Mutating an antibody Fv against a MerR-type domain

The target is an HTH merR-type domain-containing protein from Lachnospiraceae.

Target sequence: MKIKDVEKQVGISKANIRFYEEEGLIHPARNQENNYREYSESDVEQLREIKKLRLIGIPVQEIKDIYENRLRLYRKHYLTD

Starting Fv, with its heavy (HC) and light (LC) chains each numbered sequentially: VH: QVQLVQSGSELKKPGASVKVSCKASGYNFRLYYMHWVRQAPGQGLEWMGWIDMLTGKPTYADDFKGRFVFSLDTSVSTAYLQISSLKAEDTAVYYCARFGSGVLAFYYWGQGTLVTVSS VL: DIVMTQSPLSLPVTPGEPASISCKSSQSWLSLLNLDNILAWYLQKPGQSPQLLIYWASNRASGVPDRFSGSGSGTDFTLKISRVEAEDVGVYYCKQGLNPAAFGQGTKLEIK

In silico complex, binder last:
Amino acid sequence: MKIKDVEKQVGISKANIRFYEEEGLIHPARNQENNYREYSESDVEQLREIKKLRLIGIPVQEIKDIYENRLRLYRKHYLTD
Amino acid sequence: QVQLVQSGSELKKPGASVKVSCKASGYNFRLYYMHWVRQAPGQGLEWMGWIDMLTGKPTYADDFKGRFVFSLDTSVSTAYLQISSLKAEDTAVYYCARFGSGVLAFYYWGQGTLVTVSS
Amino acid sequence: DIVMTQSPLSLPVTPGEPASISCKSSQSWLSLLNLDNILAWYLQKPGQSPQLLIYWASNRASGVPDRFSGSGSGTDFTLKISRVEAEDVGVYYCKQGLNPAAFGQGTKLEIK
């Protein structure tokens, strides 16, 4: 699925989708022939989840931390800083 | 280090406008919301809403839908609160505030800006 | 908007005695993220900006003494001070961290 189709499906602007990729929240594949981004169903569902979290006031940085949460919580519980 | 530095106090007459600034430093401005909080003299804290610093989209608490406008200037990492048609009851200290990392709560506060509205 | 209701609104305390402040929300956050405990407590000392005391209902912010403790989830939350000291004077506020929640009305803690 191309970025234009993702924008229509999830209601997130192309610029914001690219920003979320830049921040490591999604990892779309690259087409080997033309190097365009290809978005999986998993990428689309993750963008929908990001949109929901943003709507309730969770900052982008905290969404990044939520997705890394199990490693950070595990480290906090078993290791001192 | 994270800092939120607000503009100085303002003395205004009823019907005027005011624009309070909150300059952010020490972090990526686009990764957090900026919140605004009002405190009238001798009163409690009132959450006014936020602006999404990535999109520029404001969200206002119900009591602040109207004369209150949040905006931003990404080139100088600054959030703004504009109040139009000032009333005496707008006399208050206005704070900007940001969530702390991993806490979903206001760890960082500006120093506050006193806006006084008197005839 | 979610309404936060604090009690008491005025809390005179003898130094060295415990104190307890209640905060109740009009709604709880139910979600796949388990966000029903995103509640913070703030202290505003006279002449200062507010400061964060407790986040996630029970976690102390950096530098907050262990005589402060928080508890609760859903709609009912409590801040306790095991032994009040003179430096604890000020106004205590609760707020759920997520949109749209108001601050509680504040509890003024005074030494009597």
């Amino acid at each position: 699925m191309k970025i234009k189709d993702v924008e229509k499906q999830v209601g997130i602007s192309k610029a914001n989708i690219r920003f979320y990729e830049e921040e490591g929240l999604i990892h779309p594949a690259r087409n080997q022939e033309n190097n365009y981004r290809e978005y999986s169903e998993s990428d689309v569902e993750q963008l929908r989840e990001i949109k929901k979290l943003r709507l309730i006031g969770i900052p982008v940085q905290e969404i990044k931390d939520i997705y890394e949460n199990r490693l950070r919580l595990y480290r906090k519980h078993y290791l001192t800083d | 280090q994270v800092q939120l530095v607000q503009s100085g106090s303002e003395l205004k007459k009823p019907g005027a406008s005011v624009k309070v600034s909150c300059k952010a430093s020490g972090y990526n401005f686009r990764l957090y919301y900026m919140h605004w909080v009002r405190q009238a003299p001798g009163q409690g804290l009132e959450w006014m809403g936020w602006i999404d610093m990535l999109t520029g989209k404001p969200t206002y608490a119900d009591d602040f839908k109207g004369r209150f406008v949040f905006s931003l200037d990404t080139s100088v990492s600054t959030a703004y609160l504009q109040i139009s048609s000032l009333k005496a009851e707008d006399t208050a200290v206005y704070y900007c505030a940001r969530f702390g990392s991993g806490v979903l709560a206001f760890y960082y506060w500006g120093q506050g800006t006193l806006v006084t509205v008197s005839s | 908007d979610i309404v936060m209701t604090q009690s008491p609104l005025s809390l005179p305390v003898t130094p060295g005695e415990p104190a307890s402040i209640s905060c109740k929300s009009s709604q709880s956050w139910l979600s796949l993220l388990n966000l029903d405990n995103i509640l913070a407590w703030y202290l505003q000392k006279p002449g200062q900006s507010p400061q964060l005391l407790i986040y996630w209902a029970s976690n102390r912010a950096s530098g907050v003494p262990d005589r402060f403790s928080g508890s609760g989830s859903g709609t009912d939350f409590t801040l306790k001070i095991s032994r009040v000291e003179a430096e604890d004077v000020g106004v205590y506020y609760c707020k759920q961290g997520l949109n749209p929640a108001a601050f509680g009305q504040g509890t003024k803690l005074e030494i009597k």

Every structure and every effect on binding described here comes from computer prediction, not from a laboratory measurement.

Mutant 1. We begin with HC Val103Lys in CDR-H3, where the valine only grazes target Glu62. Predicted affinity is higher than for the starting design, so this becomes our reference. The lysine also just grazes Glu62, while LC Asn99 gains packing against target Ile56 and HC Tyr33 loses it against target Pro59. A positive charge near a glutamate may help, although no salt bridge appears.

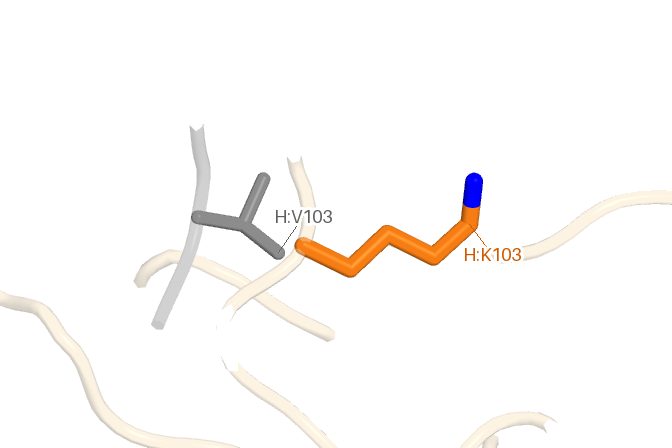
HC Val103Lys, with no target residue near enough to draw; in the close-ups, old side chains are gray, new ones orange and target residues blue. The close-ups each come from a single predicted structure, whose polar contacts are dashed; the discussion ignores those that don't recur across predictions.

Mutant 2. Next is HC Leu54Trp/LC Leu32Trp. The CDR-H2 leucine rests against target Phe19 and Tyr20, and the CDR-L1 leucine against target Leu53. The pair is expected to reduce affinity. HC Trp54 hydrogen-bonds to target Asn16 but leaves Tyr20, and LC Trp32 trades Leu53 for target Glu49 and Lys52. Lost hydrophobic contact at either site could be responsible.

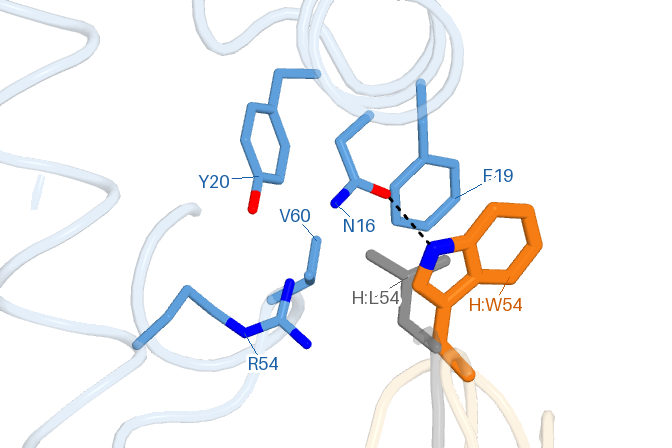
HC Leu54Trp among target Asn16, Phe19 and Tyr20.

Mutant 3. Consider HC Leu31Ile/Gly102Asn. Leu31, in CDR-H1, touches target Phe19, Val60 and Gln61, and its backbone hydrogen-bonds to the backbone of the latter two. Gly102, in CDR-H3, makes a backbone hydrogen bond to target Glu62. Predicted affinity is much lower. The pose shifts, and although Asn102 keeps its bond, Ile31 loses the one to Gln61. That loss may matter, but we cannot separate the mutations here.

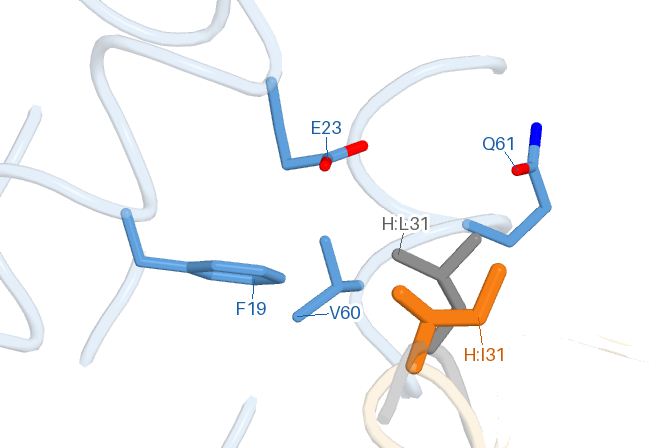
HC Leu31Ile beside target Phe19, Val60 and Gln61.

Mutant 4. HC Trp50His/Asp52Trp changes CDR-H2, where Trp50 lies against target Gly57 and Asp52 forms a salt bridge with target Arg54. This is expected to reduce affinity sharply. The complex can no longer be placed reliably, so we have no new contacts to read. Removing the charge pair and rearranging the bulk beside it are both plausible causes.

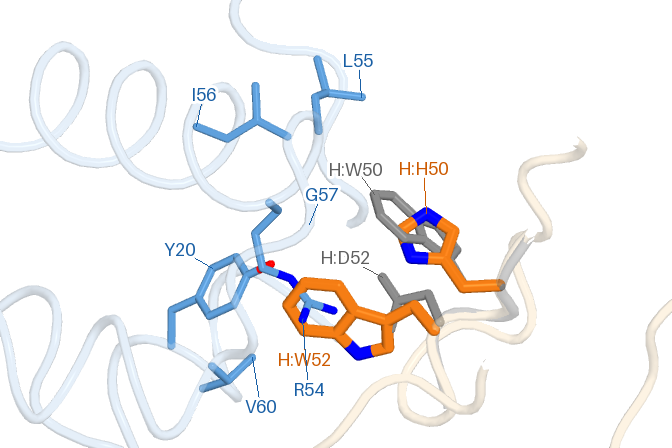
HC Trp50His/Asp52Trp overlaid on the reference pose, near target Arg54 and Gly57.

Mutant 5. In HC Phe29Val/Ser101Thr, the CDR-H1 phenylalanine has no consistent target contact, and the CDR-H3 serine brushes target Glu62 and Asp65. The pair is expected to enhance affinity and becomes the reference. The new residues sit much as the old ones do. Elsewhere, LC Leu33 gains contact with target Leu53 and HC Leu31 loses its packing against target Gln61. These contacts offer no clear explanation.

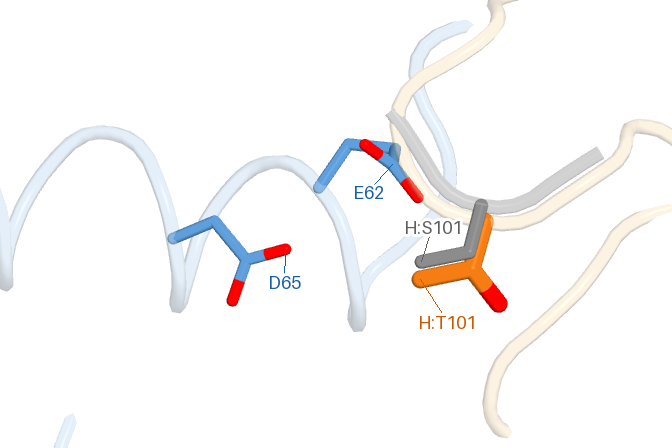
HC Ser101Thr beside target Glu62 and Asp65.

Mutant 6. Now we take HC Leu31Ile alone. The leucine nestles against target Phe19, Glu23 and Val60, with backbone bonds to Val60 and target Gln61. Predicted affinity is far lower. Isoleucine loses Glu23 and, again, the Gln61 bond, and LC Asn99 stops packing against target Ile56. Since the two side chains are isomers, shape is the likely issue: branching next to the backbone may hinder its close approach to the target.

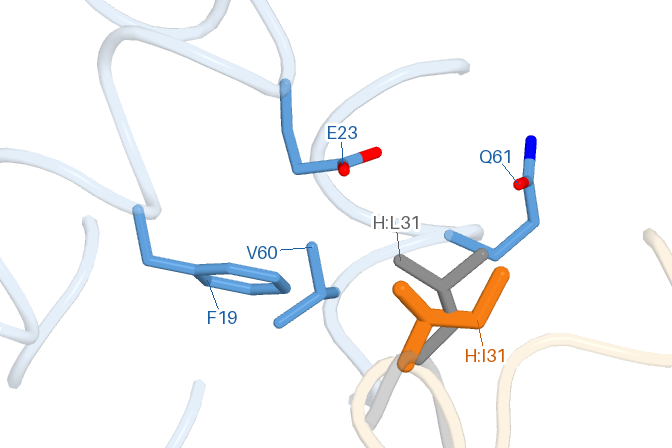
HC Leu31Ile with target Phe19, Glu23, Val60 and Gln61.

Mutant 7. HC Asp52Gln replaces the salt-bridge partner of target Arg54 with a longer, neutral residue. This mutation is expected to reduce affinity greatly. Glutamine still hydrogen-bonds to Arg54, and HC Tyr33 picks up target Ile58, but neither compensates. We can infer that the arginine needs an opposite charge, and perhaps the shorter reach of aspartate.

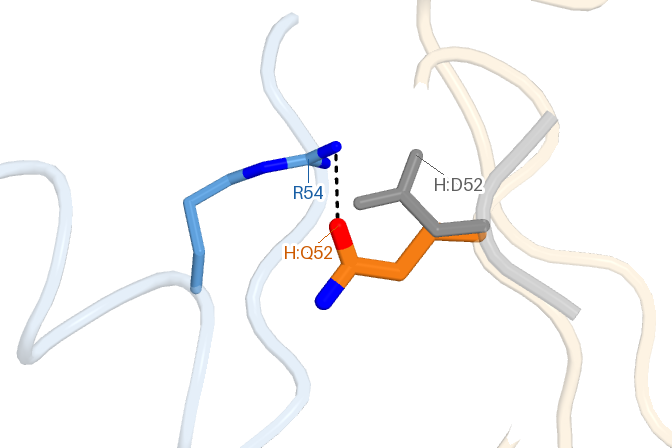
HC Asp52Gln facing target Arg54.

Mutant 8. LC Asn34Gly/Ile38Val alters two CDR-L1 residues, neither in steady contact with the target. Predicted affinity is lower, and Gly34 and Val38 make no steady contact either. However, LC Leu33 loses target Leu53, and LC Asn99 loses its packing against target Ile56. The smaller residues may give less support to the loops that do reach the target.

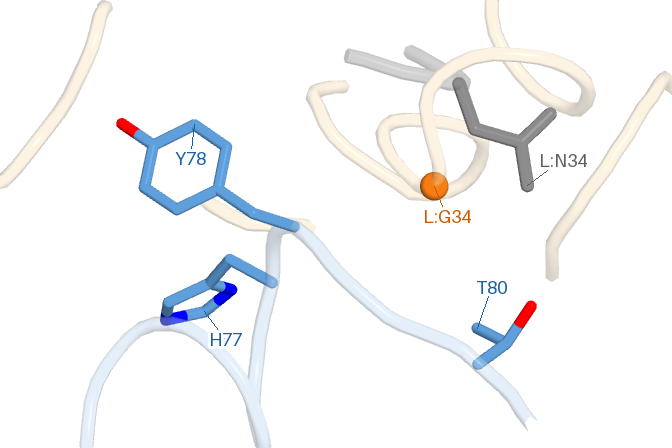
LC Asn34Gly near target His77, Tyr78 and Thr80.

Mutant 9. With HC Thr55Val/Phe99Val, we change a CDR-H2 threonine that skims target Asn16 and a CDR-H3 ring that lies against target Pro59. We see a large fall in predicted affinity. Val55 still skims Asn16, but Val99 hardly reaches Pro59. HC Leu104 moves from target Glu62 to target Ile58, and LC Leu98 from Ile58 to target Gly57. Aromatic rings pack well against proline, making the lost ring the likelier cause, though it is not isolated.

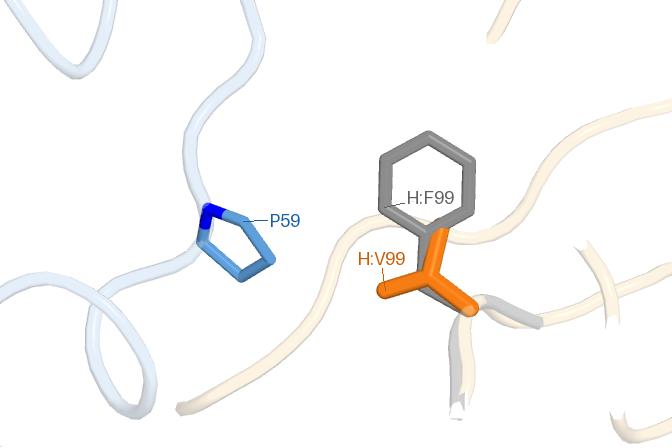
HC Phe99Val beside target Pro59, with the reference binder overlaid on the new pose.

Mutant 10. Next comes LC Leu33Phe/Leu98Gln. Leu33 contacts target Leu53 and Ile66, while Leu98, in CDR-L3, contacts target Ile58. Together they are expected to reduce affinity substantially. Phe33 meets target Tyr78 instead, Gln98 has no stable partner, and LC Asn99 loses its backbone bond and packing with target Ile56. A polar amide probably suits this hydrophobic patch poorly, and the larger ring may add to the disruption.

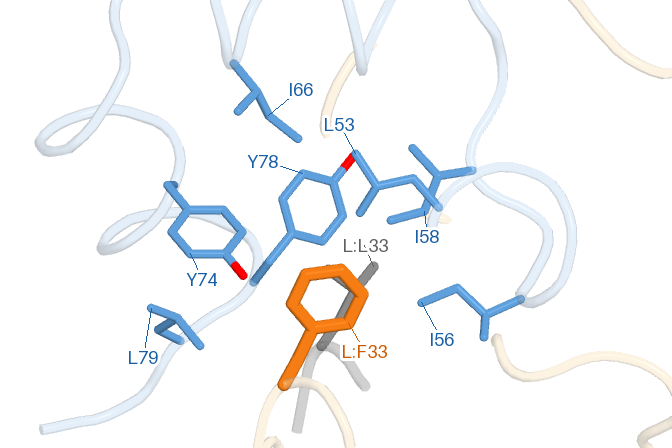
LC Leu33Phe among target Leu53, Ile66 and Tyr78.

Mutant 11. HC Leu104Lys/LC Leu98Phe changes both CDR3 loops, whose leucines lean on target Glu62 and Ile58, respectively. Predicted affinity is much lower, and no dependable binding pose emerges. Although lysine could in principle pair with Glu62, a partly buried charge or a crowding phenylalanine might cost more than that pairing offers.

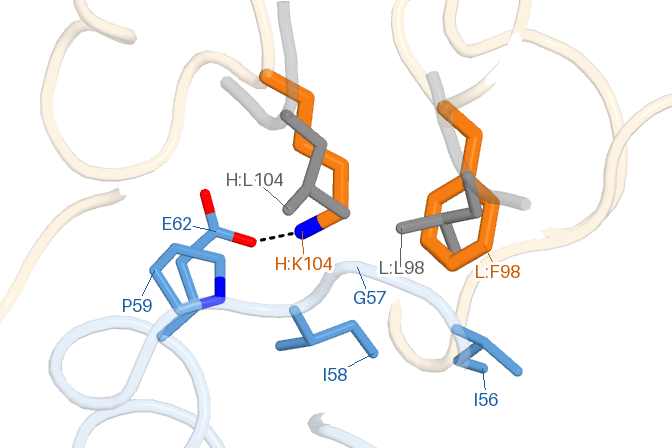
HC Leu104Lys/LC Leu98Phe around target Ile58, Pro59 and Glu62.

Mutant 12. In HC Arg30Trp/Asp52Tyr, the CDR-H1 arginine lies along target Phe19, and the aspartate pairs with target Arg54. The combination is expected to reduce affinity severely, and the binding position becomes uncertain. Given the glutamine result, losing Asp52 could be enough, so we learn little about position 30.

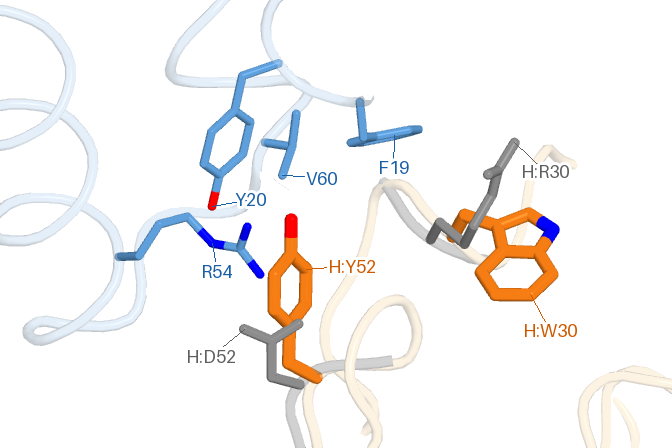
HC Arg30Trp/Asp52Tyr overlaid on the reference pose, near target Phe19 and Arg54.

Mutant 13. LC Leu33Asp puts a charge on the residue touching target Leu53 and Ile66. Predicted affinity is lower. Aspartate finds no lasting contact, and packing is lost between LC Leu98 and target Ile58, LC Asn99 and target Ile56, and HC Leu104 and target Glu62, although HC Leu31 regains it with target Gln61. A carboxylate is probably unwelcome beside these aliphatic side chains.

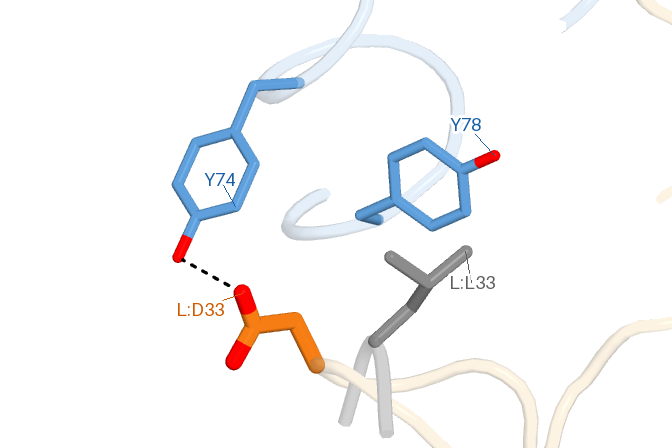
LC Leu33Asp near target Tyr74 and Tyr78, with the reference binder overlaid on the new pose.

Mutant 14. We turn to HC Tyr33Phe/LC Asn99Leu. The CDR-H1 tyrosine hydrogen-bonds to target Arg54, including its backbone, and lies against Arg54 and target Gly57. The CDR-L3 asparagine touches target Ile56 and bonds to it backbone to backbone. Predicted affinity is higher, and this is our new reference. Phe33 gives up the hydrogen bonding but keeps the packing and adds target Pro59, while Leu99 preserves the Ile56 interactions. Less polar side chains may suit this hydrophobic stretch, though either mutation could supply the gain.

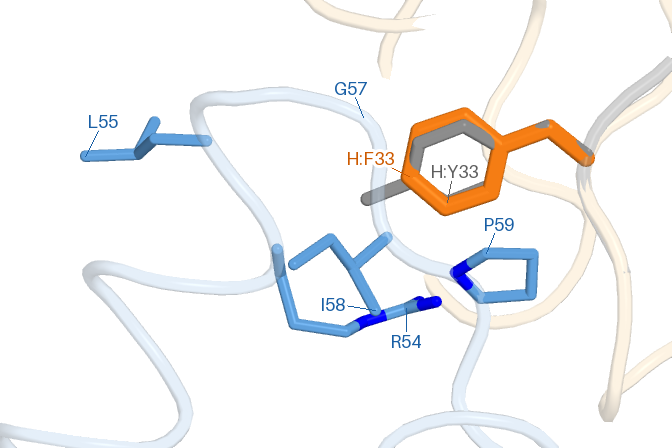
HC Tyr33Phe against target Arg54, Gly57 and Pro59.

Mutant 15. Here is HC Asp52Tyr by itself, at the salt bridge to target Arg54. It is expected to reduce affinity drastically, and no trustworthy pose remains. Tyrosine alone thus reproduces the effect seen with Arg30Trp present. Every replacement tried here removes the negative charge and adds size, and both may matter.

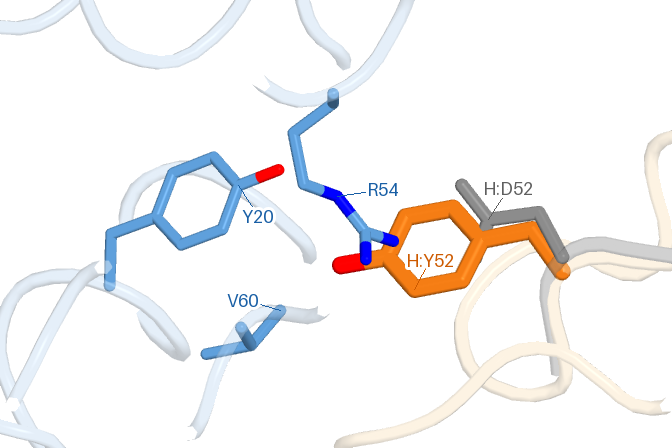
HC Asp52Tyr overlaid on the reference pose, near target Tyr20, Arg54 and Val60.

Mutant 16. HC Leu31Gly/Thr101Ser removes the side chain touching target Phe19, Glu23 and Val60, and restores serine at the fringe of target Glu62 and Asp65. Predicted affinity is far lower. Gly31 keeps only its backbone bond to target Gln61, and HC Arg30, Tyr32 and Phe33 lose target Phe19, Pro59 and Arg54, respectively. New contacts with Glu62 and Asp65, including a Ser101 hydrogen bond to Asp65, do not compensate. Leucine probably anchors the whole CDR-H1 loop.

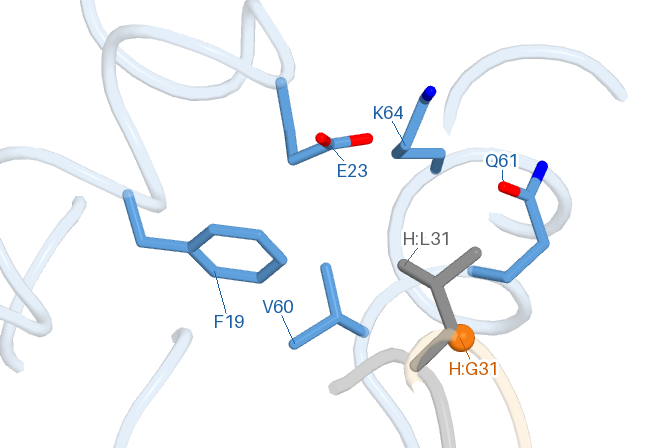
HC Leu31Gly beside target Phe19, Glu23, Val60 and Gln61.

Mutant 17. HC Phe33Tyr/Phe99Leu changes two rings that meet target Pro59, with Phe33 also touching target Arg54 and Gly57. This pair is expected to reduce affinity markedly. Tyr33 regains its bond to the Arg54 backbone but leaves Pro59, while Leu99 still touches the proline. Weaker aromatic packing around Pro59 is a reasonable inference, without singling out either mutation.

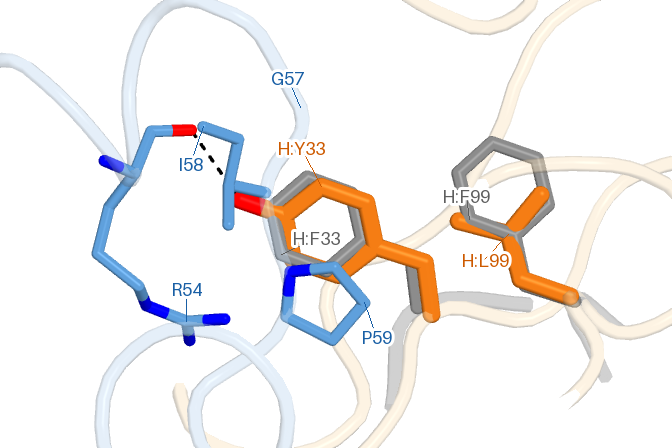
HC Phe33Tyr/Phe99Leu around target Arg54, Gly57 and Pro59.

Mutant 18. LC Leu98Trp enlarges the residue lying against target Gly57 and Ile58. Predicted affinity is much lower. Tryptophan touches target Ile56 and Ile58, but neighboring LC Leu99 loses its packing and backbone bond with Ile56, despite added contacts from HC Leu54 and LC Leu32 and Leu33. The bulky ring apparently displaces its neighbor.

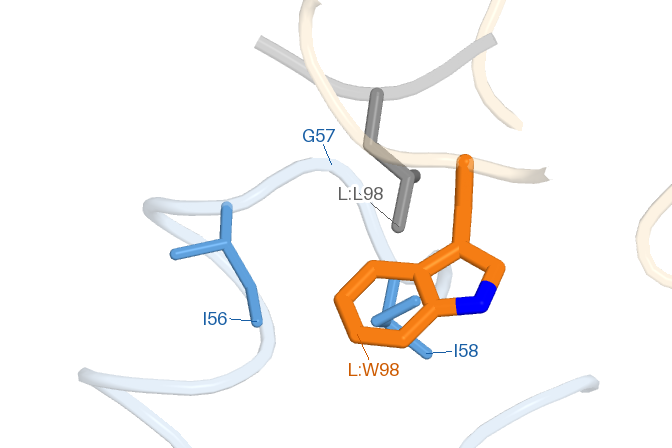
LC Leu98Trp beside target Ile56, Gly57 and Ile58.

The best design is therefore mutant 14, carrying HC Phe29Val/Tyr33Phe/Ser101Thr/Val103Lys and LC Asn99Leu. Its predicted affinity is far higher than that of the starting Fv, and its interface is modelled with confidence.

Final sequence: VH: QVQLVQSGSELKKPGASVKVSCKASGYNVRLYFMHWVRQAPGQGLEWMGWIDMLTGKPTYADDFKGRFVFSLDTSVSTAYLQISSLKAEDTAVYYCARFGTGKLAFYYWGQGTLVTVSS VL: DIVMTQSPLSLPVTPGEPASISCKSSQSWLSLLNLDNILAWYLQKPGQSPQLLIYWASNRASGVPDRFSGSGSGTDFTLKISRVEAEDVGVYYCKQGLLPAAFGQGTKLEIK

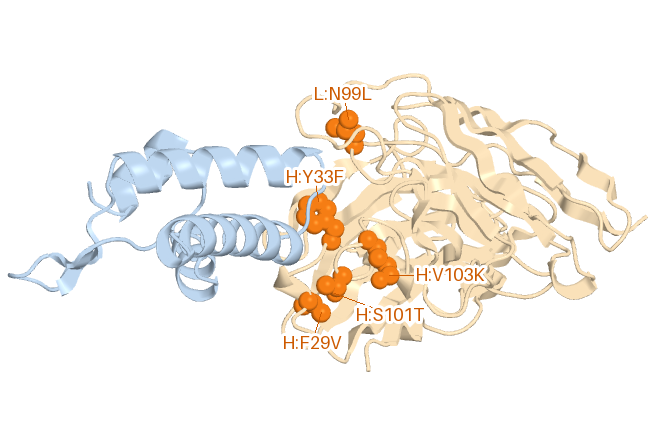
The final complex, with the target pale blue, the binder pale orange and the side chains that differ from the start as orange spheres.

So what does this target want? The predictions favor a small acidic residue, HC Asp52, opposite target Arg54, and leucine at HC 31, fitting against target Phe19, Glu23 and Val60 while its backbone bonds to target Val60 and Gln61. Around target Ile56 to Pro59, they favor hydrophobic side chains of the appropriate size: phenylalanines at HC 33 and 99, and leucines at LC 98 and 99, with the backbone bond to Ile56 intact. Some of these preferences rest only on paired mutations. HC Trp50 beside target Gly57, HC Leu54 by target Phe19 and Tyr20, and HC Gly102 and Leu104 at target Glu62 round out the interface.

The predictions argue against neutral or bulky residues at HC 52, isoleucine or glycine at HC 31, tryptophan at LC 98 and aspartate at LC 33. They also discourage trading hydrophobic packing for a new hydrogen bond.